Our target was a universal stress protein from Pseudomonadota, or possibly one domain of it: MAFRKILITVDDDPLAAHAAEVGIALARSLNADVALIHAIDPSLIYSPEAGSVADDIAQHAQQEGARVVADFRARLPAGTSVLQFVRQGRPGQEIVKAAREWPADLIVIGSHGRRGLSRAVLGSVAEEVMRHSPCPVLVVRRA

Our starting design was a 64-residue minibinder: HLNGLQVEAIKQGDHYVLIIAGKGNIFDFYIAMKLVTEEEMRGYFQEMHDLLVEYLEEEERAAQ

The two are predicted to dock like this:
Amino acid sequence: MAFRKILITVDDDPLAAHAAEVGIALARSLNADVALIHAIDPSLIYSPEAGSVADDIAQHAQQEGARVVADFRARLPAGTSVLQFVRQGRPGQEIVKAAREWPADLIVIGSHGRRGLSRAVLGSVAEEVMRHSPCPVLVVRRA
Amino acid sequence: HLNGLQVEAIKQGDHYVLIIAGKGNIFDFYIAMKLVTEEEMRGYFQEMHDLLVEYLEEEERAAQ
């Protein structure tokens, strides 16, 4: 029942960054292995307006995602086992896929849900992750 | 048990949700899981509750 393999979603967004900080703090306390995942929405890459520069946009997004992941990696001890994923795909699907493949025994994800236990507690990505997750999901919401 | 912390567990559809919220906290925690036994749910919730309480206590000390 121990949380030994924690998959943490990371992004520059302040809510996601805060959730990642919580996940990192838990991983440090538990001496757990970590996987960091950043998902890149394909709609930002393959829009009609992108045309011939889509490959350049995709490459830049991949590099920025790697930077985001590396920044959070640096907050974990050097001796911690940390996998780093930058995936292009729907965020909820990529997160669940990574959790199944590793496998994870806990997913940490941020949410911009509003209040209480209404459906807004689980934002669209968090709701998809909870619905399909093979393990418990910790959702961190900024009040 | 932190002063002002509110902890409740509810069943929402096919999953259990643990809510940990506190007066003056800048965030809430929601732990969701589905298709687990009640015993498994209690074990998960107890372990996560203890970890999150410790995390919140450290945050409170750091804010002083």
């Amino acid at each position: 029942m121990a949380f030994r393999k924690i998959l943490i979603t990371v992004d520059d967004d302040p809510l996601a960054a805060h959730a990642a900080e919580v996940g990192i703090a838990l991983a440090r306390s538990l001496n757990a292995d970590v996987a960091l995942i950043h998902a890149i929405d394909p709609s930002l890459i393959y829009s009609p307006e992108a045309g011939s520069v889509a490959d350049d946009i995709a490459q830049h997004a991949q590099q920025e995602g790697a930077r985001v992941v590396a920044d959070f990696r640096a907050r974990l001890p050097a001796g911690t086992s940390v996998l780093q994923f930058v995936r292009q795909g729907r965020p909820g699907q990529e997160i669940v896929k990574a959790a199944r493949e590793w496998p994870a025994d806990l997913i940490v994800i941020g949410s911009h849900g509003r209040r209480g236990l209404s459906r807004a507690v689980l934002g669209s990505v968090a709701e998809e992750v909870m619905r399909h997750s093979p393990c418990p999901v910790l959702v961190v919401r900024r009040a | 048990h932190l002063n002002g912390l509110q902890v409740e567990a509810i069943k929402q559809g096919d999953h259990y949700v643990l809510i940990i919220a506190g007066k003056g906290n800048i965030f809430d925690f929601y732990i969701a899981m589905k298709l687990v036994t009640e015993e498994e749910m209690r074990g998960y919730f107890q372990e996560m509750h203890d970890l999150l309480v410790e995390y919140l206590e450290e945050e409170e000390r750091a804010a002083q």

The site lay along the target's last strand, V137 to R142. The binder's third strand paired with it through backbone hydrogen bonds, while the binder's helix covered a neighbouring hydrophobic patch formed by target F3, V22, L26, L30, L106 and L138. All the structures and outcomes here were computed rather than measured, so every statement about binding is a prediction. Each round mutated the running best, and the mutations were carried forward only if they improved on it.

In round 1, Y44K left the binder's predicted hold on the target looser than that of the running best. Y44, on the binder's helix, had rested against target F3 and P136, and with lysine there the complex could not be modelled reliably. A flexible, charged chain was probably a poor substitute for a flat ring on that nonpolar surface. The tyrosine stayed.

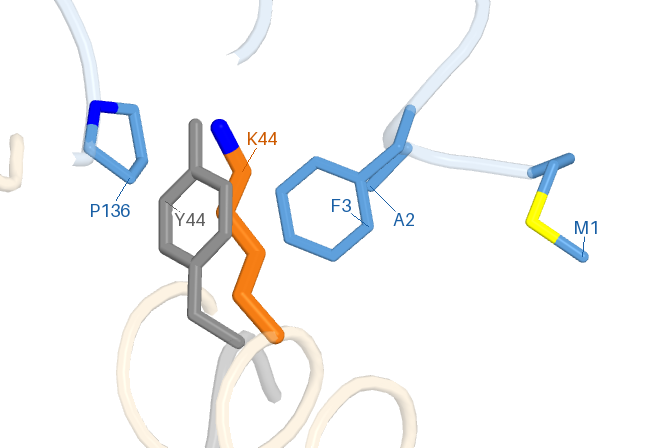
Y44K beside target M1, A2, F3 and P136, with the old side chain in gray, the new one in orange and target residues in blue. Throughout, dashed lines are the polar contacts of just the one model drawn; the discussion ignores those that don't recur across predictions.

With F29Y/L51Y, in round 2, predicted binding weakened sharply. F29, on the binder's third strand, had touched target V22, L138 and V140, and L51, on its helix, had met target F3 and L30. The variant found no dependable placement. Both mutations brought a hydroxyl to a greasy surface, and the second also added bulk, but either could have been responsible. Neither was kept.

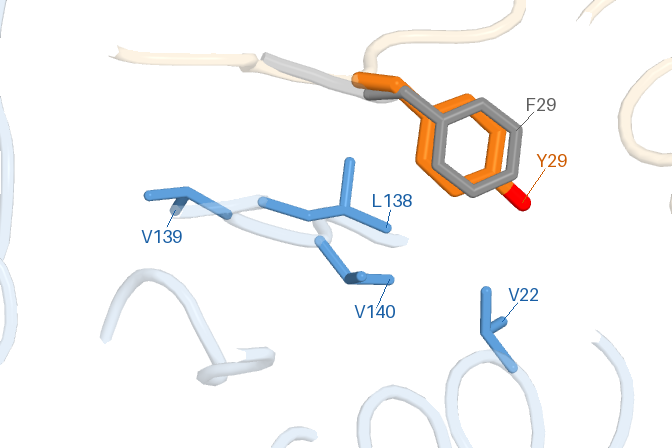
F29Y with target V22, L138, V139 and V140.

The G43R variant of round 3 probably bound as strongly as the running best. Neither glycine nor arginine at this helix position made a lasting contact with the target. Binder E47 lost its contact with target F3, at no apparent cost. With nothing gained, the glycine remained.

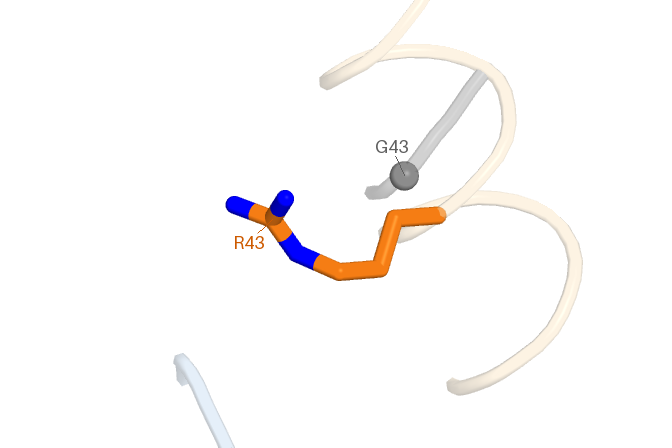
G43R, with no target residue near enough to be drawn.

Had Y30M/A32Y gone ahead in round 4, the running best would have been the better binder, by the prediction. Both positions lay on the binder's pairing strand. Y30 had made a backbone hydrogen bond to target V139, lain against V139 and R141, and hydrogen-bonded to that arginine. A32 had paired with target V137 and touched M130. The variant's position was uncertain, so we could only guess whether losing one tyrosine or fitting in the other did the harm. The pair was dropped.

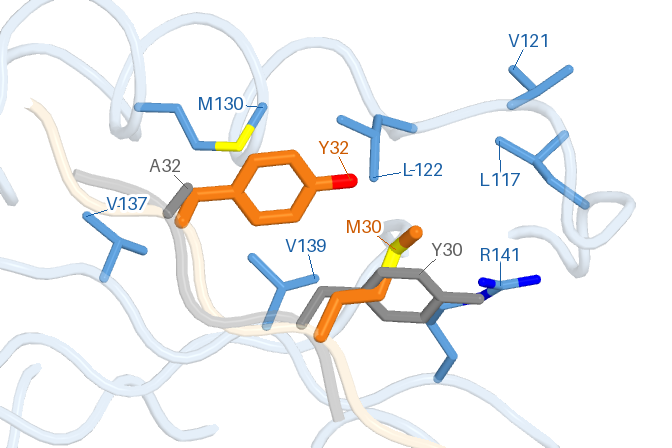
Y30M/A32Y among target L117, V121, L122, M130, V137, V139 and R141.

In round 5, I26A/F29N left the modelled grip far looser, and was discarded. Binder I26 had bonded to target A143 through its backbone, which alanine could in principle also do. That put more suspicion on F29N, which offered a small polar amide to the hydrophobic side chains of target V22, L138 and V140. Still, the mutations came together, and no trustworthy structure emerged to separate them.

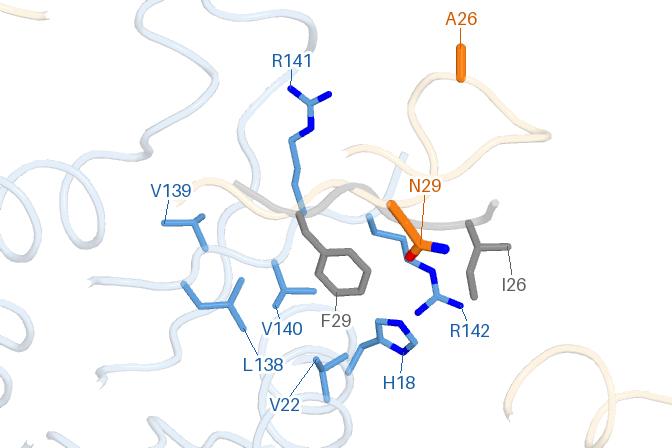
I26A/F29N laid onto the earlier design's pose, with target H18, V22 and L138 through R142.

With L52I, in round 6, predicted binding held steady. Leucine on the binder's helix had reached both target L26 and L138, whereas isoleucine kept only L138. A hydrocarbon side chain of the same size seemed good enough here, even with its branch moved, but it offered no reason to replace the leucine.

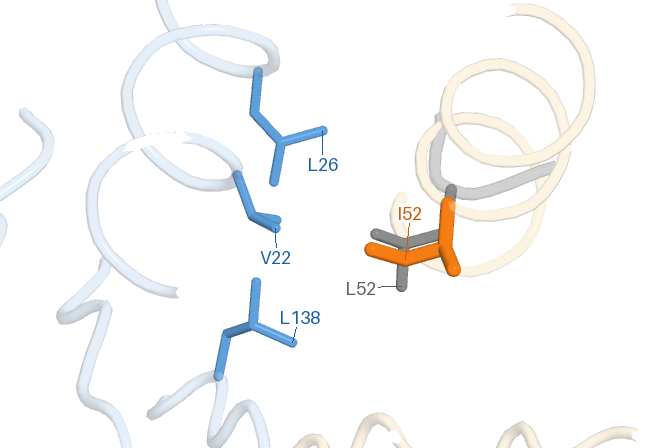
L52I facing target V22, L26 and L138.

The Y44F/L52N variant of round 7 probably bound much less strongly, and it had no well-defined position on the target. At binder position 44, phenylalanine preserved the ring that had met target F3 and P136, removing only the hydroxyl. At position 52, asparagine put a polar group where leucine had touched target L26 and L138. The latter looked the costlier change, although this round could not establish that. Both were set aside.

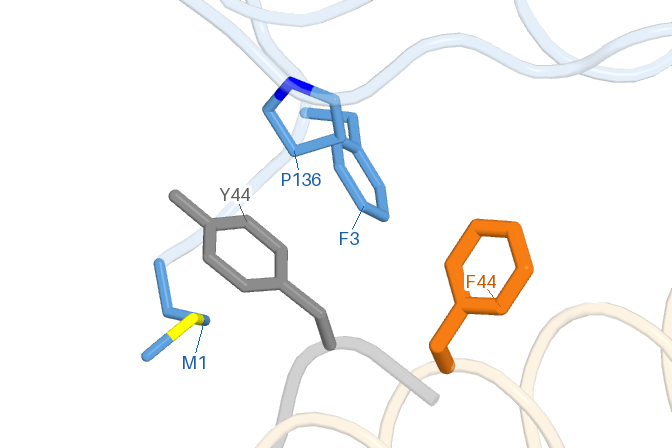
Y44F laid onto the earlier design's pose, near target M1, F3 and P136.

Had we adopted A32I/E40W in round 8, the running best would have remained the better predicted binder by a wide margin. Binder A32 had sat against target M130 with its backbone bonded to V137, while E40, on the helix, had no persistent target contact. The variant could not be placed with any certainty. Crowding at position 32 would fit both this round and round 4, but each time a second mutation clouded the reading.

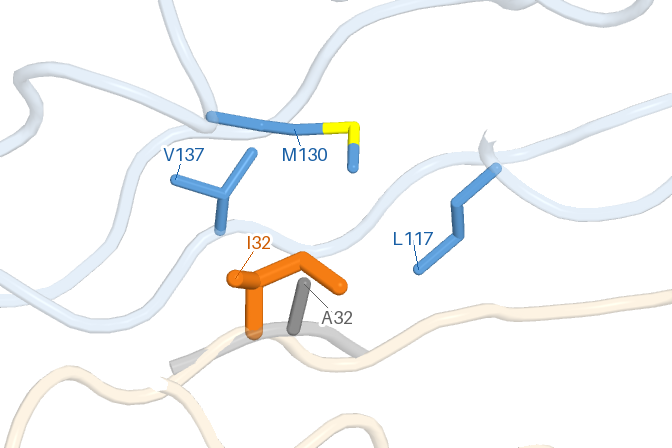
A32I next to target L117, M130 and V137.

In round 9, E8D/L52F loosened the predicted hold and was not retained. E8, on the binder's first strand, had only grazed target L117, and aspartate kept its charge on a shorter chain. Phenylalanine at position 52 kept the hydrophobic character but may have been too bulky beside target L26 and L138. The modelled complex was too uncertain to confirm that.

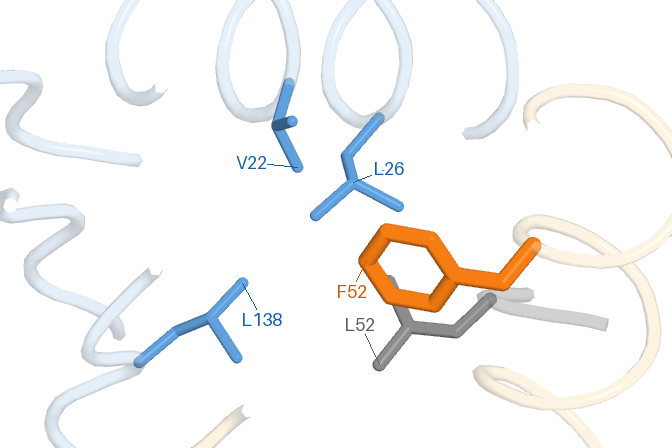
L52F with target V22, L26 and L138.

With A21K, in round 10, computed binding stayed about the same. This position on the binder's second strand made no stable contact with the target before or after, so the new positive charge apparently had nothing there to attract or disturb. We stayed with alanine.

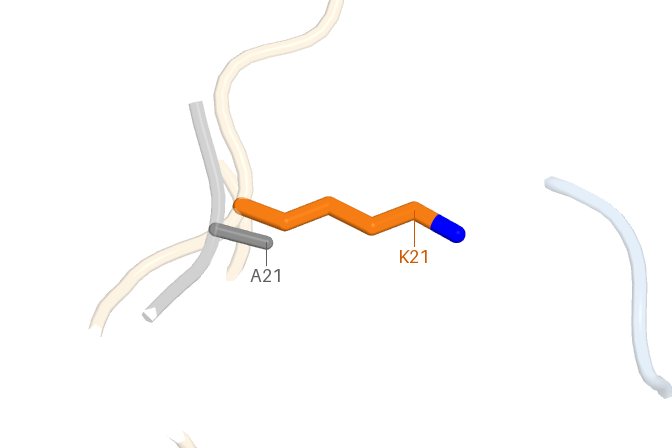
A21K, with no target residue within drawing range.

The L52Y variant of round 11 probably bound far less strongly. The binder's leucine had fitted against target L26 and L138, and with tyrosine the model no longer settled on a clear arrangement. This mutation came alone, so the loss belonged to position 52. Taken with the isoleucine and phenylalanine variants, it suggested a space suited to a medium aliphatic chain, and the leucine was retained.

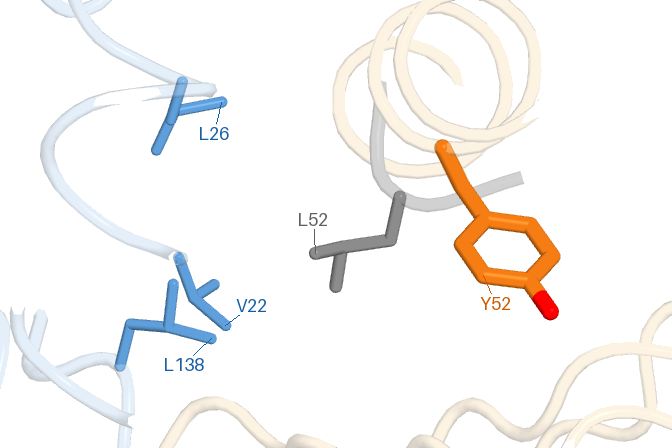
L52Y opposite target V22, L26 and L138.

If M48Y had been accepted in round 12, the running best would have been much the stronger binder in the model. M48 had extended from the binder's helix to target F3 and L106, and the tyrosine variant gave no credible complex. Methionine can bend to fill an irregular hollow, where a rigid ring with a polar tip may not have fitted. Methionine stayed.

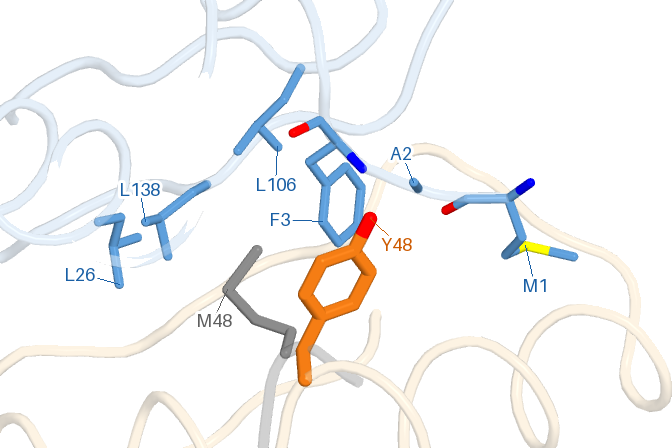
M48Y laid onto the earlier design's pose, amid target M1, A2, F3, L26, L106 and L138.

In round 13, L51K left the expected hold much looser and was rejected. The binder's leucine had lain against target F3 and L30, and with lysine the docking became unreliable. Bringing a charge to that hydrophobic patch probably cost it water without supplying a partner. This also showed that changing position 51 alone could produce a loss as marked as that in round 2.

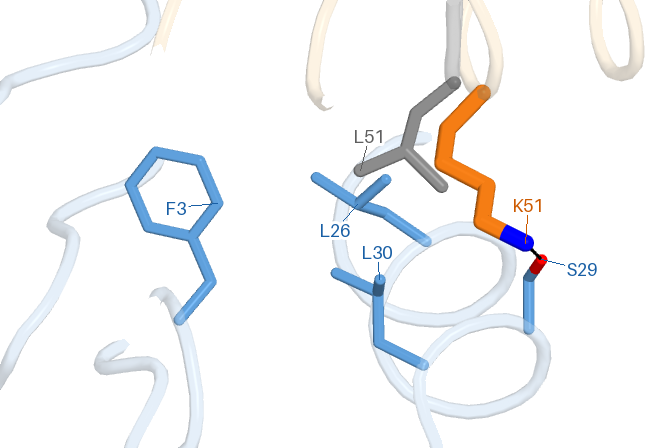
L51K near target F3, L26, S29 and L30.

With F27Y/M33Y, in round 14, predicted binding weakened. F27, on the binder's third strand, had leaned on target H18 and R142, and M33, in the loop after it, had touched target P136. The variant's placement was doubtful, and the old contacts did not reveal which tyrosine was unwelcome. The starting design remained the running best.

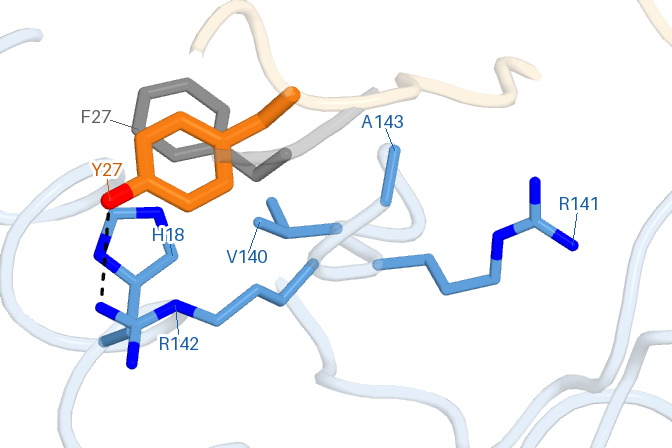
F27Y with target H18, V140, R141, R142 and A143.

The F27L/F29L variant of round 15 probably bound far more strongly, and it became the running best. Binder position 27 left target H18 and R142 for V140. Position 29, which had spanned target V22, L138 and V140, now touched L138 alone. The pose itself had shifted. The backbone bond to target A143 passed from binder I26 to G24, and the one to R141 passed from binder D28 to I26. Binder Y30 gave up its backbone bond to target V139, and binder N25 gained a hydrogen bond to target H18.

In effect, the strand had slid by two residues, a step that keeps each side chain on the same face of a sheet. The smaller leucines may have allowed a better fit in this new register, though neither could be credited separately.

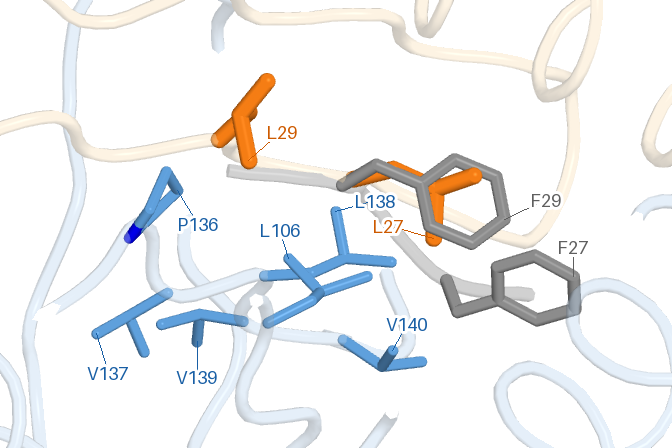
F27L/F29L with the old binder laid onto the new pose, alongside target L106 and P136 through V140.

Had I19K/I26Q gone ahead in round 16, the new running best would have been about matched in predicted binding. On the binder's second strand, I19 had touched target L117, whereas lysine sat near the like charge of target R141. Glutamine at binder position 26 kept the backbone bond and the contact with R141 but lost A143, and binder E47 picked up target M1. The preserved strand pairing may explain why these changes mattered so little. They were not carried forward.

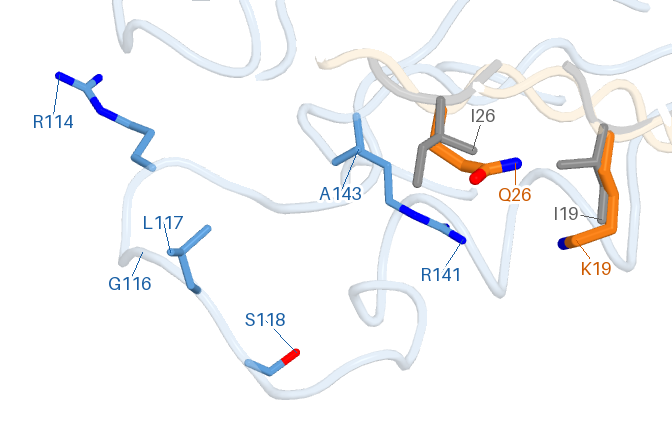
I19K/I26Q with target R114, G116, L117, S118, R141 and A143.

In round 17, L35I/L52V left the predicted grip far looser, with no reliable structure, and was dropped. L35, in the binder loop leading to the helix, had nestled against target P134 and C135, and L52 had met target L26 and L138. Both replacements branch close to the backbone, and valine also has less reach. Either could have spoiled the fit, and the earlier tolerance of L52I had been seen in a different pose.

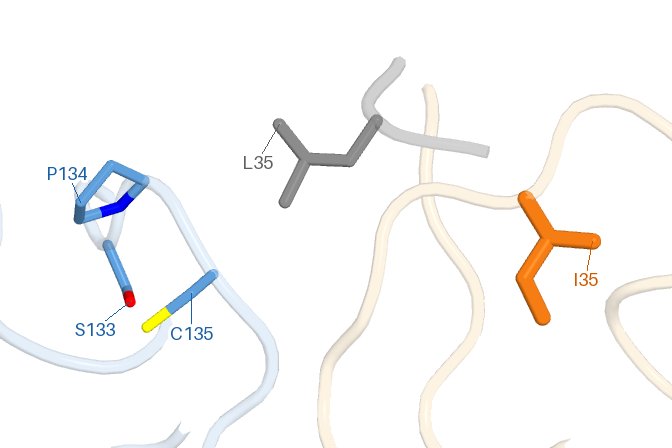
L35I laid onto the earlier design's pose, beside target S133, P134 and C135.

With G24E, in round 18, predicted binding improved, and the mutation was kept. This binder loop position made the same backbone hydrogen bond to target A143 before and after, so the contacts did not explain the gain. Glutamate might have stiffened the loop or suited the positive charge of target R141 and R142, but it showed no salt bridge of its own.

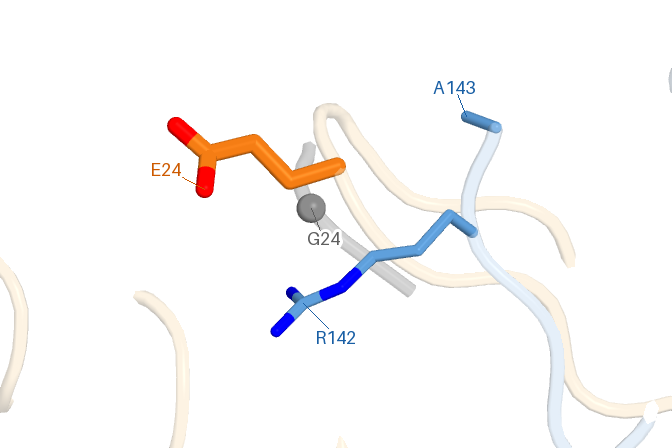
G24E near target R142 and A143.

The best design overall therefore carried G24E/F27L/F29L. It had a confidently modelled interface and was predicted to bind far better than the start.

Its sequence was: HLNGLQVEAIKQGDHYVLIIAGKENILDLYIAMKLVTEEEMRGYFQEMHDLLVEYLEEEERAAQ

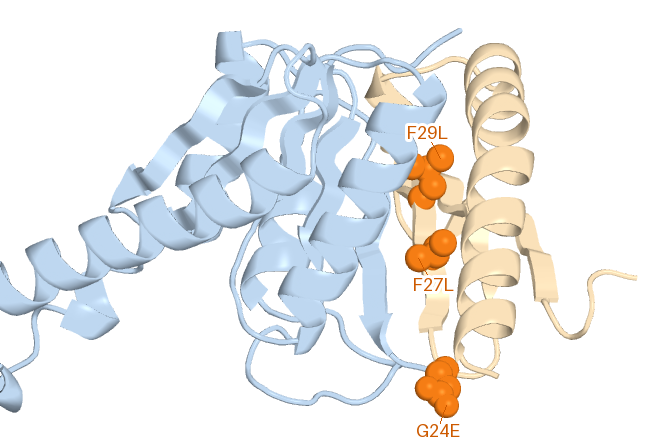
The whole final complex, with the target in pale blue, the binder in pale orange and the side chains that differ from the start as orange spheres.

So what did this target want from a binder? The predictions favored, first, a strand paired along its edge, with the backbones of binder E24, I26, D28 and Y30 bonded to target A143, R141, V139 and V137, respectively. They favored leucines together at binder positions 27 and 29, against target V140 and L138, and glutamate over glycine at 24. In that arrangement, binder D28 formed a salt bridge with target R141, Y30 lay against target L122, M130 and V139, and L35 covered target P134 and C135.

Second, they favored a hydrophobic helix face: tyrosine at binder position 44 over target M1, F3 and P136, a flexible methionine at 48 by target F3 and L26, leucine at 51 against target L30, and a leucine-sized aliphatic chain at 52 against target L26 and L138. Binder Y55 extended that face to target V22 and A25, although it was never varied.

The clearest things to avoid, each tested alone in the starting pose, were lysine at binder positions 44 and 51 and tyrosine at 48 and 52. Adding charge at 21 or 43, away from the target, bought nothing. On this hydrophobic surface, the predictions favored nonpolar side chains sized to fit, even when that meant making them smaller.